Student: The target is Activator of Hsp90 ATPase homologue 1/2-like C-terminal domain-containing protein, from Micrococcales.

Target sequence: MTVENVETDTDSKPADVIEVVQHVQRPIGEVWGRLTQKEGIEAFLGEGATLGDKGDAWHAGDGTYGVTRSYHPEQQVRVSWHADADAPPTLVDLQMSQEGEGTLLTLRHENLTQDMDREALERRWDAAMHRLTQV

Starting minibinder: SSSEARRILEEAMRVLRSLAEQVERAKGDKERAERIAQEFDREAKGYLKYLKENDPELFERLKQVTIRLNIRIYLILYDN

Predicted structure:
Amino acid sequence: MTVENVETDTDSKPADVIEVVQHVQRPIGEVWGRLTQKEGIEAFLGEGATLGDKGDAWHAGDGTYGVTRSYHPEQQVRVSWHADADAPPTLVDLQMSQEGEGTLLTLRHENLTQDMDREALERRWDAAMHRLTQV
Amino acid sequence: SSSEARRILEEAMRVLRSLAEQVERAKGDKERAERIAQEFDREAKGYLKYLKENDPELFERLKQVTIRLNIRIYLILYDN
Repeated sequence: MTVENVETDTDSKPADVIEVVQHVQRPIGEVWGRLTQKEGIEAFLGEGATLGDKGDAWHAGDGTYGVTRSYHPEQQVRVSWHADADAPPTLVDLQMSQEGEGTLLTLRHENLTQDMDREALERRWDAAMHRLTQV
Repeated sequence: SSSEARRILEEAMRVLRSLAEQVERAKGDKERAERIAQEFDREAKGYLKYLKENDPELFERLKQVTIRLNIRIYLILYDN
């Protein structure tokens, strides 16, 4: 196995997955509570997005859209994510768990295609997680 | 022209709705449903590109229909 994250041309990295991890010093109920409010949902998915039960559609002002795939309070939200009207779906999985007195947030964006800009998406989700957790 | 864009919109609606119905009929056959969903996306891309360049109002109408149909399609795929 070659070592990953070296500045060389290695193909061993998973090309179709992005992971963003953030720890916040807030109880999990407060973190989840943000995600049930308009401002927090929009911090996560973009302006105009909504988040509801499995099967509920959402559509953000930047043209992204999807469907809620899983909704488990204080544990997980999973949505399909389409970059554009005619784009195939990807999967965004946001999990949270207790870590000490705080909350660990883990977002995974899966099923990326090669034409998607991984660095731009990583920056997008990093910014989204910061907005969601800052009050 | 606007009459050609309107004919393209009507054709796109017919084609895309037919493909969505074909996915419904392929329920339980994941590989076939996935192939039809890929065809839907390819066809939608062509129609949307044309309308975006030729009639932005009709483009927006087809965009909304495409999103609604794709939600139905991928809900079926997720349940297979």

Tutor: All structures and binding effects here are computed estimates, untested by experiment.

Student: What does N70H do in the binder's third helix?

Tutor: Predicted binding is reduced. Asn70 hydrogen-bonds to the backbone of target Ala85, a bond the bulkier histidine may not reproduce, though the variant cannot be placed reliably. Asn70 stays.

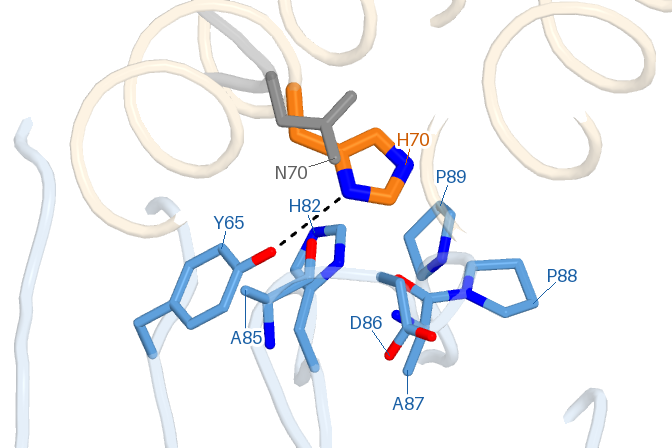
N70H near target Tyr65 and Ala85, with the old side chain gray, the new one orange and target residues blue. In every panel, a dashed line is a polar contact in that particular model; some don't hold up in repeat predictions, and the text doesn't count them.

Student: And Y78T, in the binder's terminal loop?

Tutor: It is predicted to destabilize the complex. Tyr78 rests against target Arg69 and Ser80. Threonine may be too short to do likewise, but its position is uncertain.

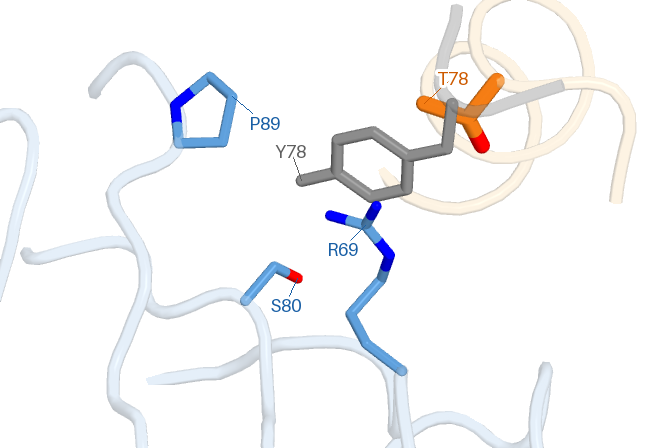
Y78T beside target Arg69, Ser80 and Pro89.

Student: What about K63R, in helix 3?

Tutor: The modelled interface improves. Lys63 only grazes target Ala85, whereas arginine forms a salt bridge with target Asp84, probably helped by its longer reach. This design becomes the parent sequence.

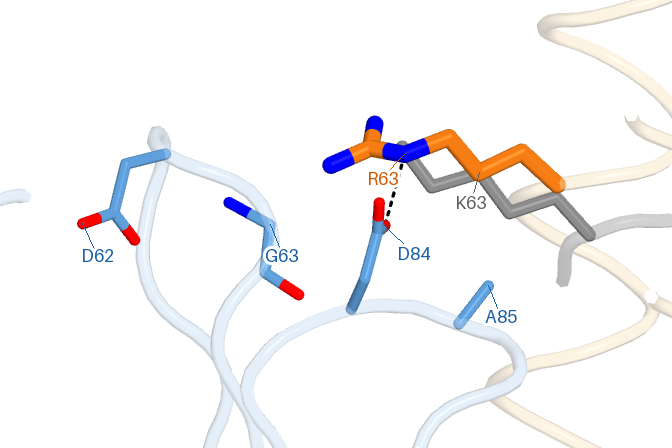
K63R near target Asp84 and Ala85.

Student: How does Y78E compare with that parent sequence?

Tutor: Predicted binding is greatly reduced, with no dependable bound arrangement. Tyr78 lies against target Arg69 and now hydrogen-bonds to target Ser80. A negative charge near the arginine apparently cannot substitute.

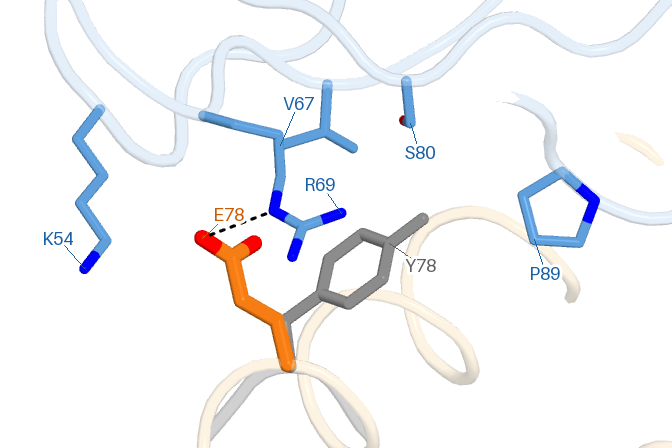
Y78E with target Lys54, Arg69 and Ser80.

Student: What happens with L75G, late in helix 3?

Tutor: The modelled interface deteriorates sharply. Leu75 covers Val67 on a target strand. The variant's placement is unclear, but glycine removes that hydrophobic side chain and may also loosen the helix.

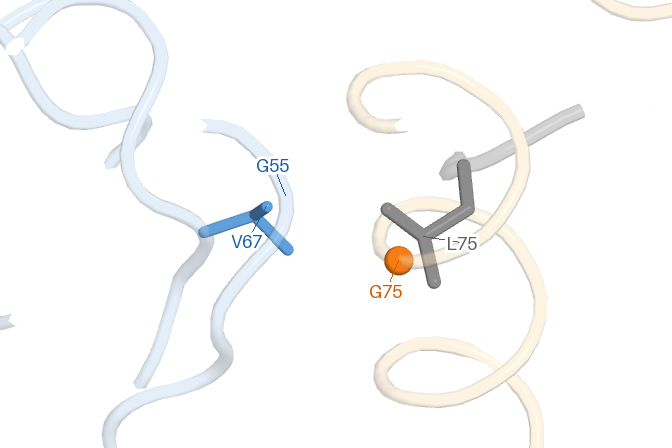
L75G opposite target Gly55 and Val67.

Student: And R63L?

Tutor: It is predicted to destabilize the complex severely, leaving the docking uncertain. Leucine cannot form the salt bridge to target Asp84, which may contribute. The parent sequence keeps Arg63.

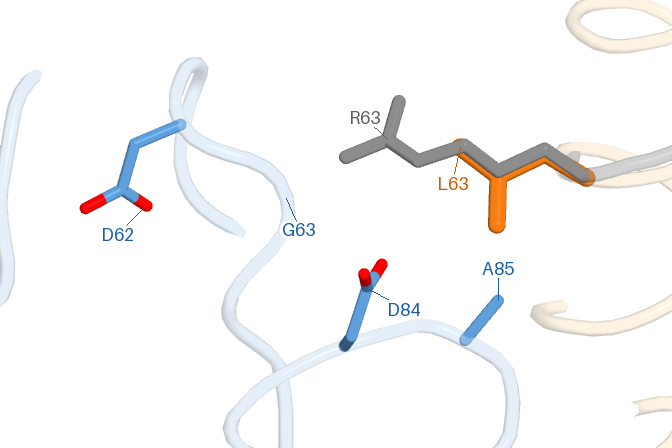
R63L laid onto the earlier design's pose, near target Asp84 and Ala85.

Student: What does D79P do in the terminal loop?

Tutor: Predicted binding is greatly improved. Neither residue contacts the target steadily, but binder Tyr74 gains packing against target Val67 and Arg69, plus a hydrogen bond to the latter. Proline may help indirectly by stiffening the loop. It joins the parent sequence.

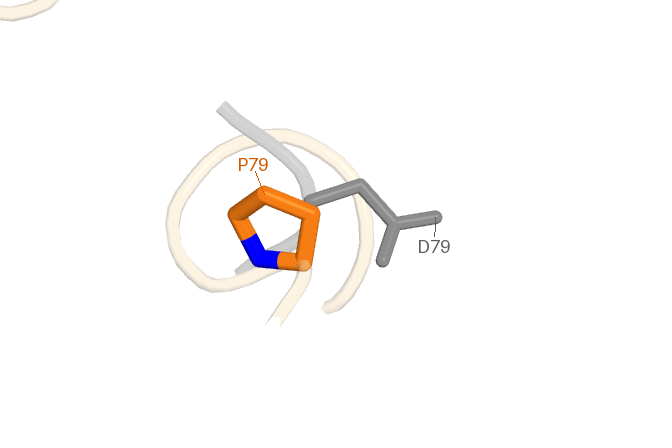
D79P, with no target residue close enough to draw.

Student: How about Q64K, in helix 3?

Tutor: Predicted binding is essentially unchanged. Neither side chain has a lasting target contact, and a hydrogen bond from binder Asn80's backbone to target Arg69 disappears without evident cost. Gln64 stays.

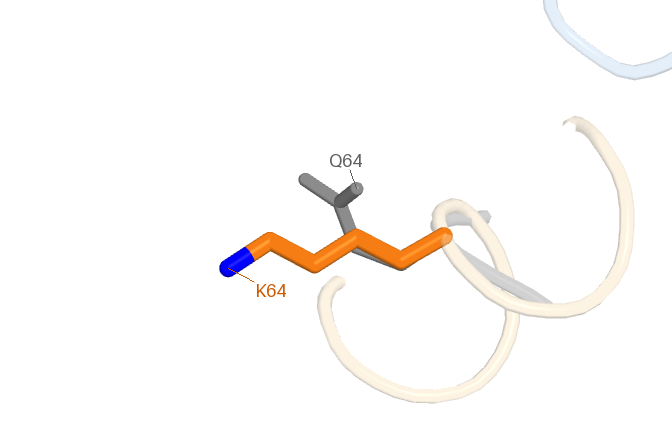
Q64K, with no target residue within drawing range.

Student: And D41L, in helix 2?

Tutor: It is predicted to stabilize the complex substantially. Asp41 just brushes target Asp86 and Pro88, while leucine settles against both and the intervening Ala87. It plausibly adds nonpolar contact with this loop and removes repulsion from Asp86. The edit is carried forward.

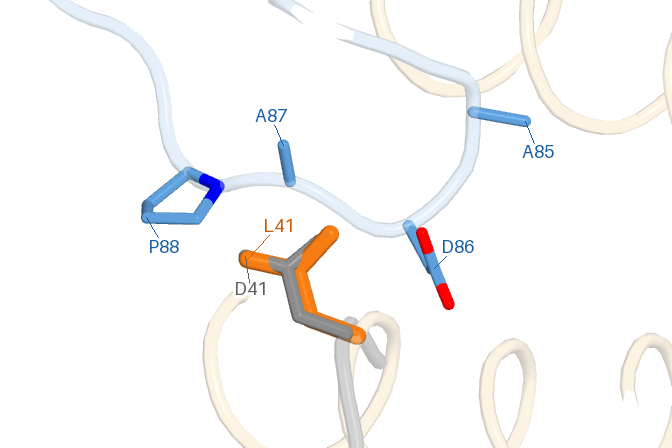
D41L beside target Asp86, Ala87 and Pro88.

Student: What about N80D, at the binder's tip?

Tutor: Predicted binding is about the same. Asn80 leans on target Lys54, while aspartate only skims target Lys54 and Arg69. A chain end may be too mobile to exploit opposite charges. Asn80 remains.

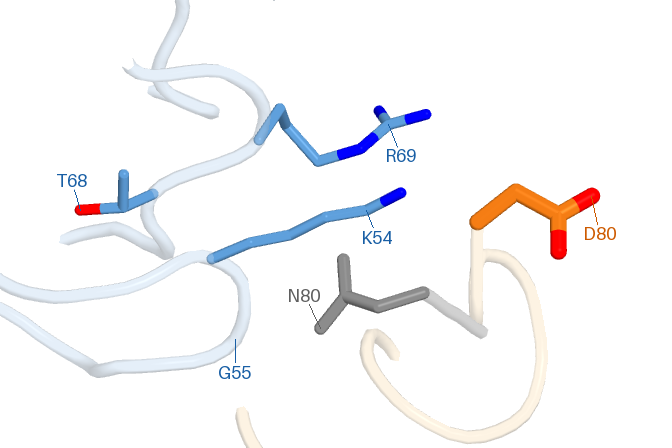
N80D near target Lys54 and Arg69.

Student: How does R63L fare in the current parent sequence?

Tutor: The modelled interface deteriorates. Here Arg63 only grazes target Gly63 and Ala85, so the salt bridge cannot be the whole explanation. Leucine meets Ala85, but binder Leu48 loses target Asp86, and binder Leu75 loses target Gly55 and Val67. That suggests the binder sits differently.

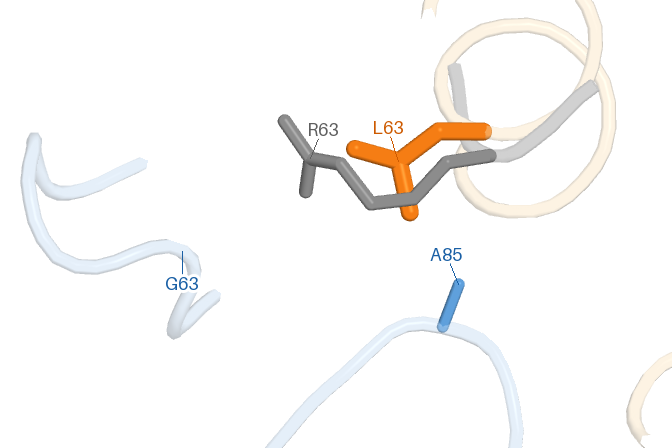
R63L with target Gly63 and Ala85.

Student: What follows from L75N?

Tutor: Predicted binding is reduced. Asparagine trades packing against target Gly55 and Val67 for a hydrogen bond to target Arg69, while binder Tyr74 loses its own Arg69 bond and its Val67 contact. Binder Asn70 gains a bond to target Ala87's backbone but stops resting on target Tyr65. The new polar contacts apparently do not repay the losses.

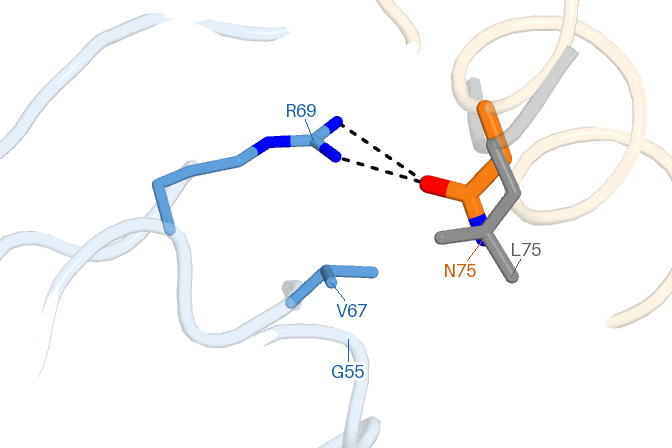
L75N near target Gly55, Val67 and Arg69.

Student: And I67D, midway along helix 3?

Tutor: It is predicted to destabilize the complex markedly. Ile67 nestles against target Tyr65 and Ala85. No trustworthy arrangement emerges for aspartate, but burying a charge against a ring and a methyl group is probably costly.

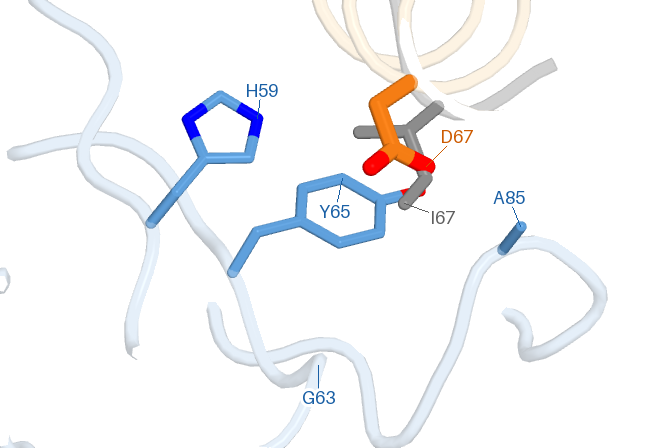
I67D among target His59, Tyr65 and Ala85.

Student: What does N70V do?

Tutor: The modelled interface deteriorates. Valine still touches target Tyr65 but lacks Asn70's hydrogen bonds to that residue and to target Ala85's backbone. Binder Ile71 also loses target Ala57, and binder Tyr74 loses target Val67 and its bond to target Arg69. A new bond from binder Tyr78's backbone to Arg69 seems insufficient compensation.

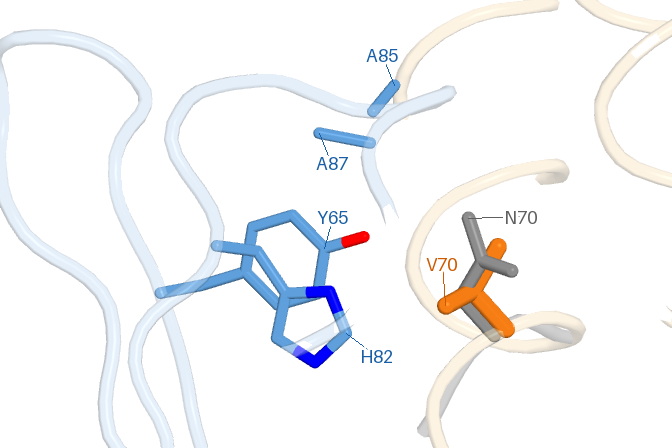
N70V beside target Tyr65, His82 and Ala85.

Student: And L75I?

Tutor: Predicted binding is effectively unchanged. Isoleucine gives up target Gly55 but holds target Val67. Alongside the glycine and asparagine designs, this suggests that hydrophobic cover of Val67 is what matters. Leu75 is retained.

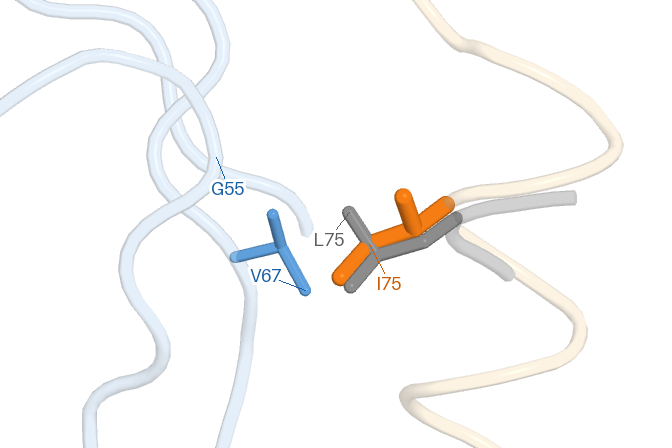
L75I opposite target Gly55 and Val67.

Student: What about T66R, in helix 3?

Tutor: Predicted binding is sharply reduced. Thr66 sits against target Ala85, where arginine may simply be too large. With the variant's placement unresolved, crowding is only an inference.

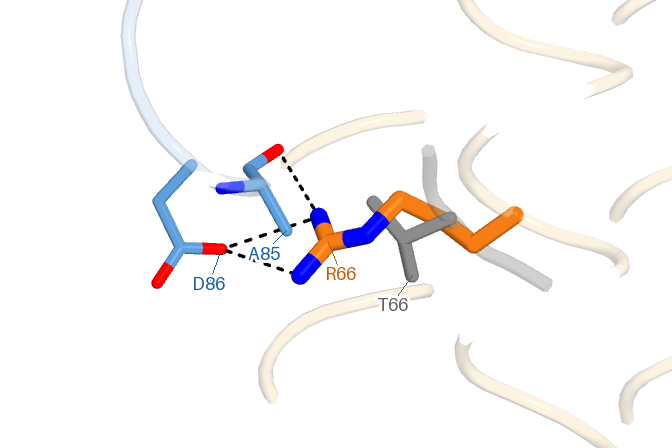
T66R near target Ala85 and Asp86.

Student: How does Y78N fare?

Tutor: The modelled interface holds about level, and Tyr78 stays. Both residues make only glancing contact with target Arg69. Tyrosine is more engaged in the earlier parent sequences, which may explain why threonine and glutamate carry a cost there.

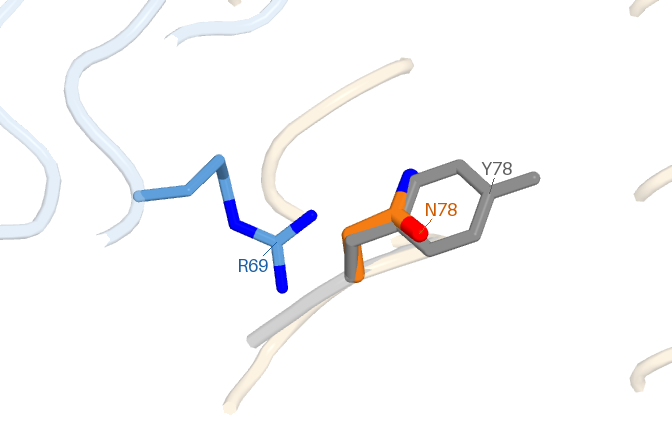
Y78N beside target Arg69.

Student: And F59Y, early in helix 3?

Tutor: It leaves predicted binding much the same. Neither ring consistently reaches the target, so the added hydroxyl has no evident partner there. The edit is not kept.

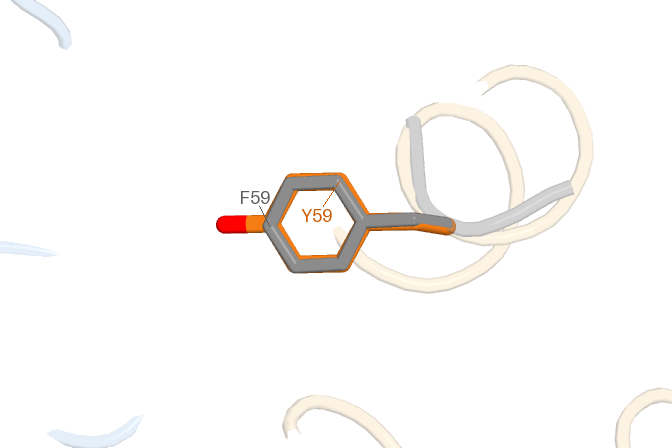
F59Y, with no target residue near enough to show.

Student: What does I67L do?

Tutor: It is predicted to destabilize the complex. Leucine keeps target Tyr65 but contacts target His59 in place of Ala85, and binder Asn70 loses its packing against Tyr65. The two side chains are equal in size, so branching probably matters here.

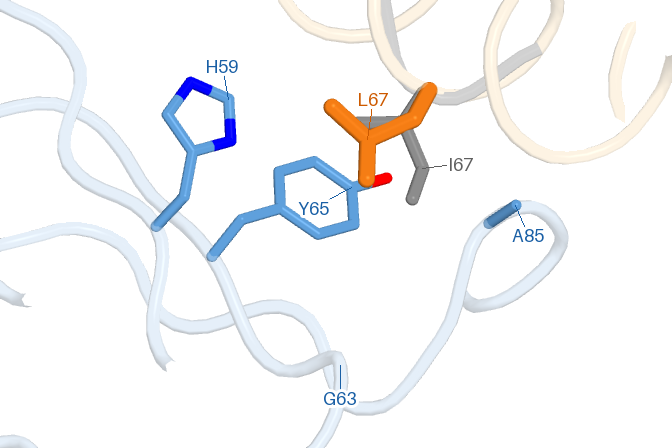
I67L among target His59, Tyr65 and Ala85.

Student: Which design ranks highest overall?

Tutor: The one combining D41L, K63R and D79P, whose predicted binding is greatly improved over the start.

Its sequence: SSSEARRILEEAMRVLRSLAEQVERAKGDKERAERIAQEFLREAKGYLKYLKENDPELFERLRQVTIRLNIRIYLILYPN

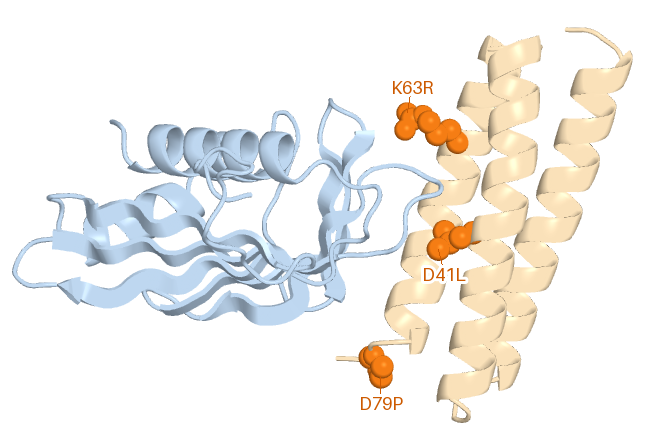
The final complex, with the target pale blue, the binder pale orange and the side chains changed by D41L, K63R and D79P as orange spheres.

Student: So what does this target want from a binder?

Tutor: The predictions favor a largely hydrophobic helix face laid across the target's strands. Binder Ile67 and Ile71 cover target Tyr65, with isoleucine preferred to leucine at 67, while either serves at 75 over target Val67. Polar groups fit where they have specific partners: binder Asn70 bonds to target Tyr65 and the Ala85 backbone, and the broadly packed Tyr74 bonds to target Arg69.

Along the target loop from Ala85 to Pro88, they favor leucine at binder position 41 and compact threonine at 66, with binder Lys45 and Leu48 resting on target Asp86. Arginine at binder position 63 and proline at 79 are also favored, perhaps indirectly, since neither has much contact in the final model.

They disfavor aspartate at 41 or 67, arginine at 66, leucine at 63, histidine or valine at 70, and glycine or asparagine at 75. Position 78 appears sensitive to replacement only where its tyrosine engages the target.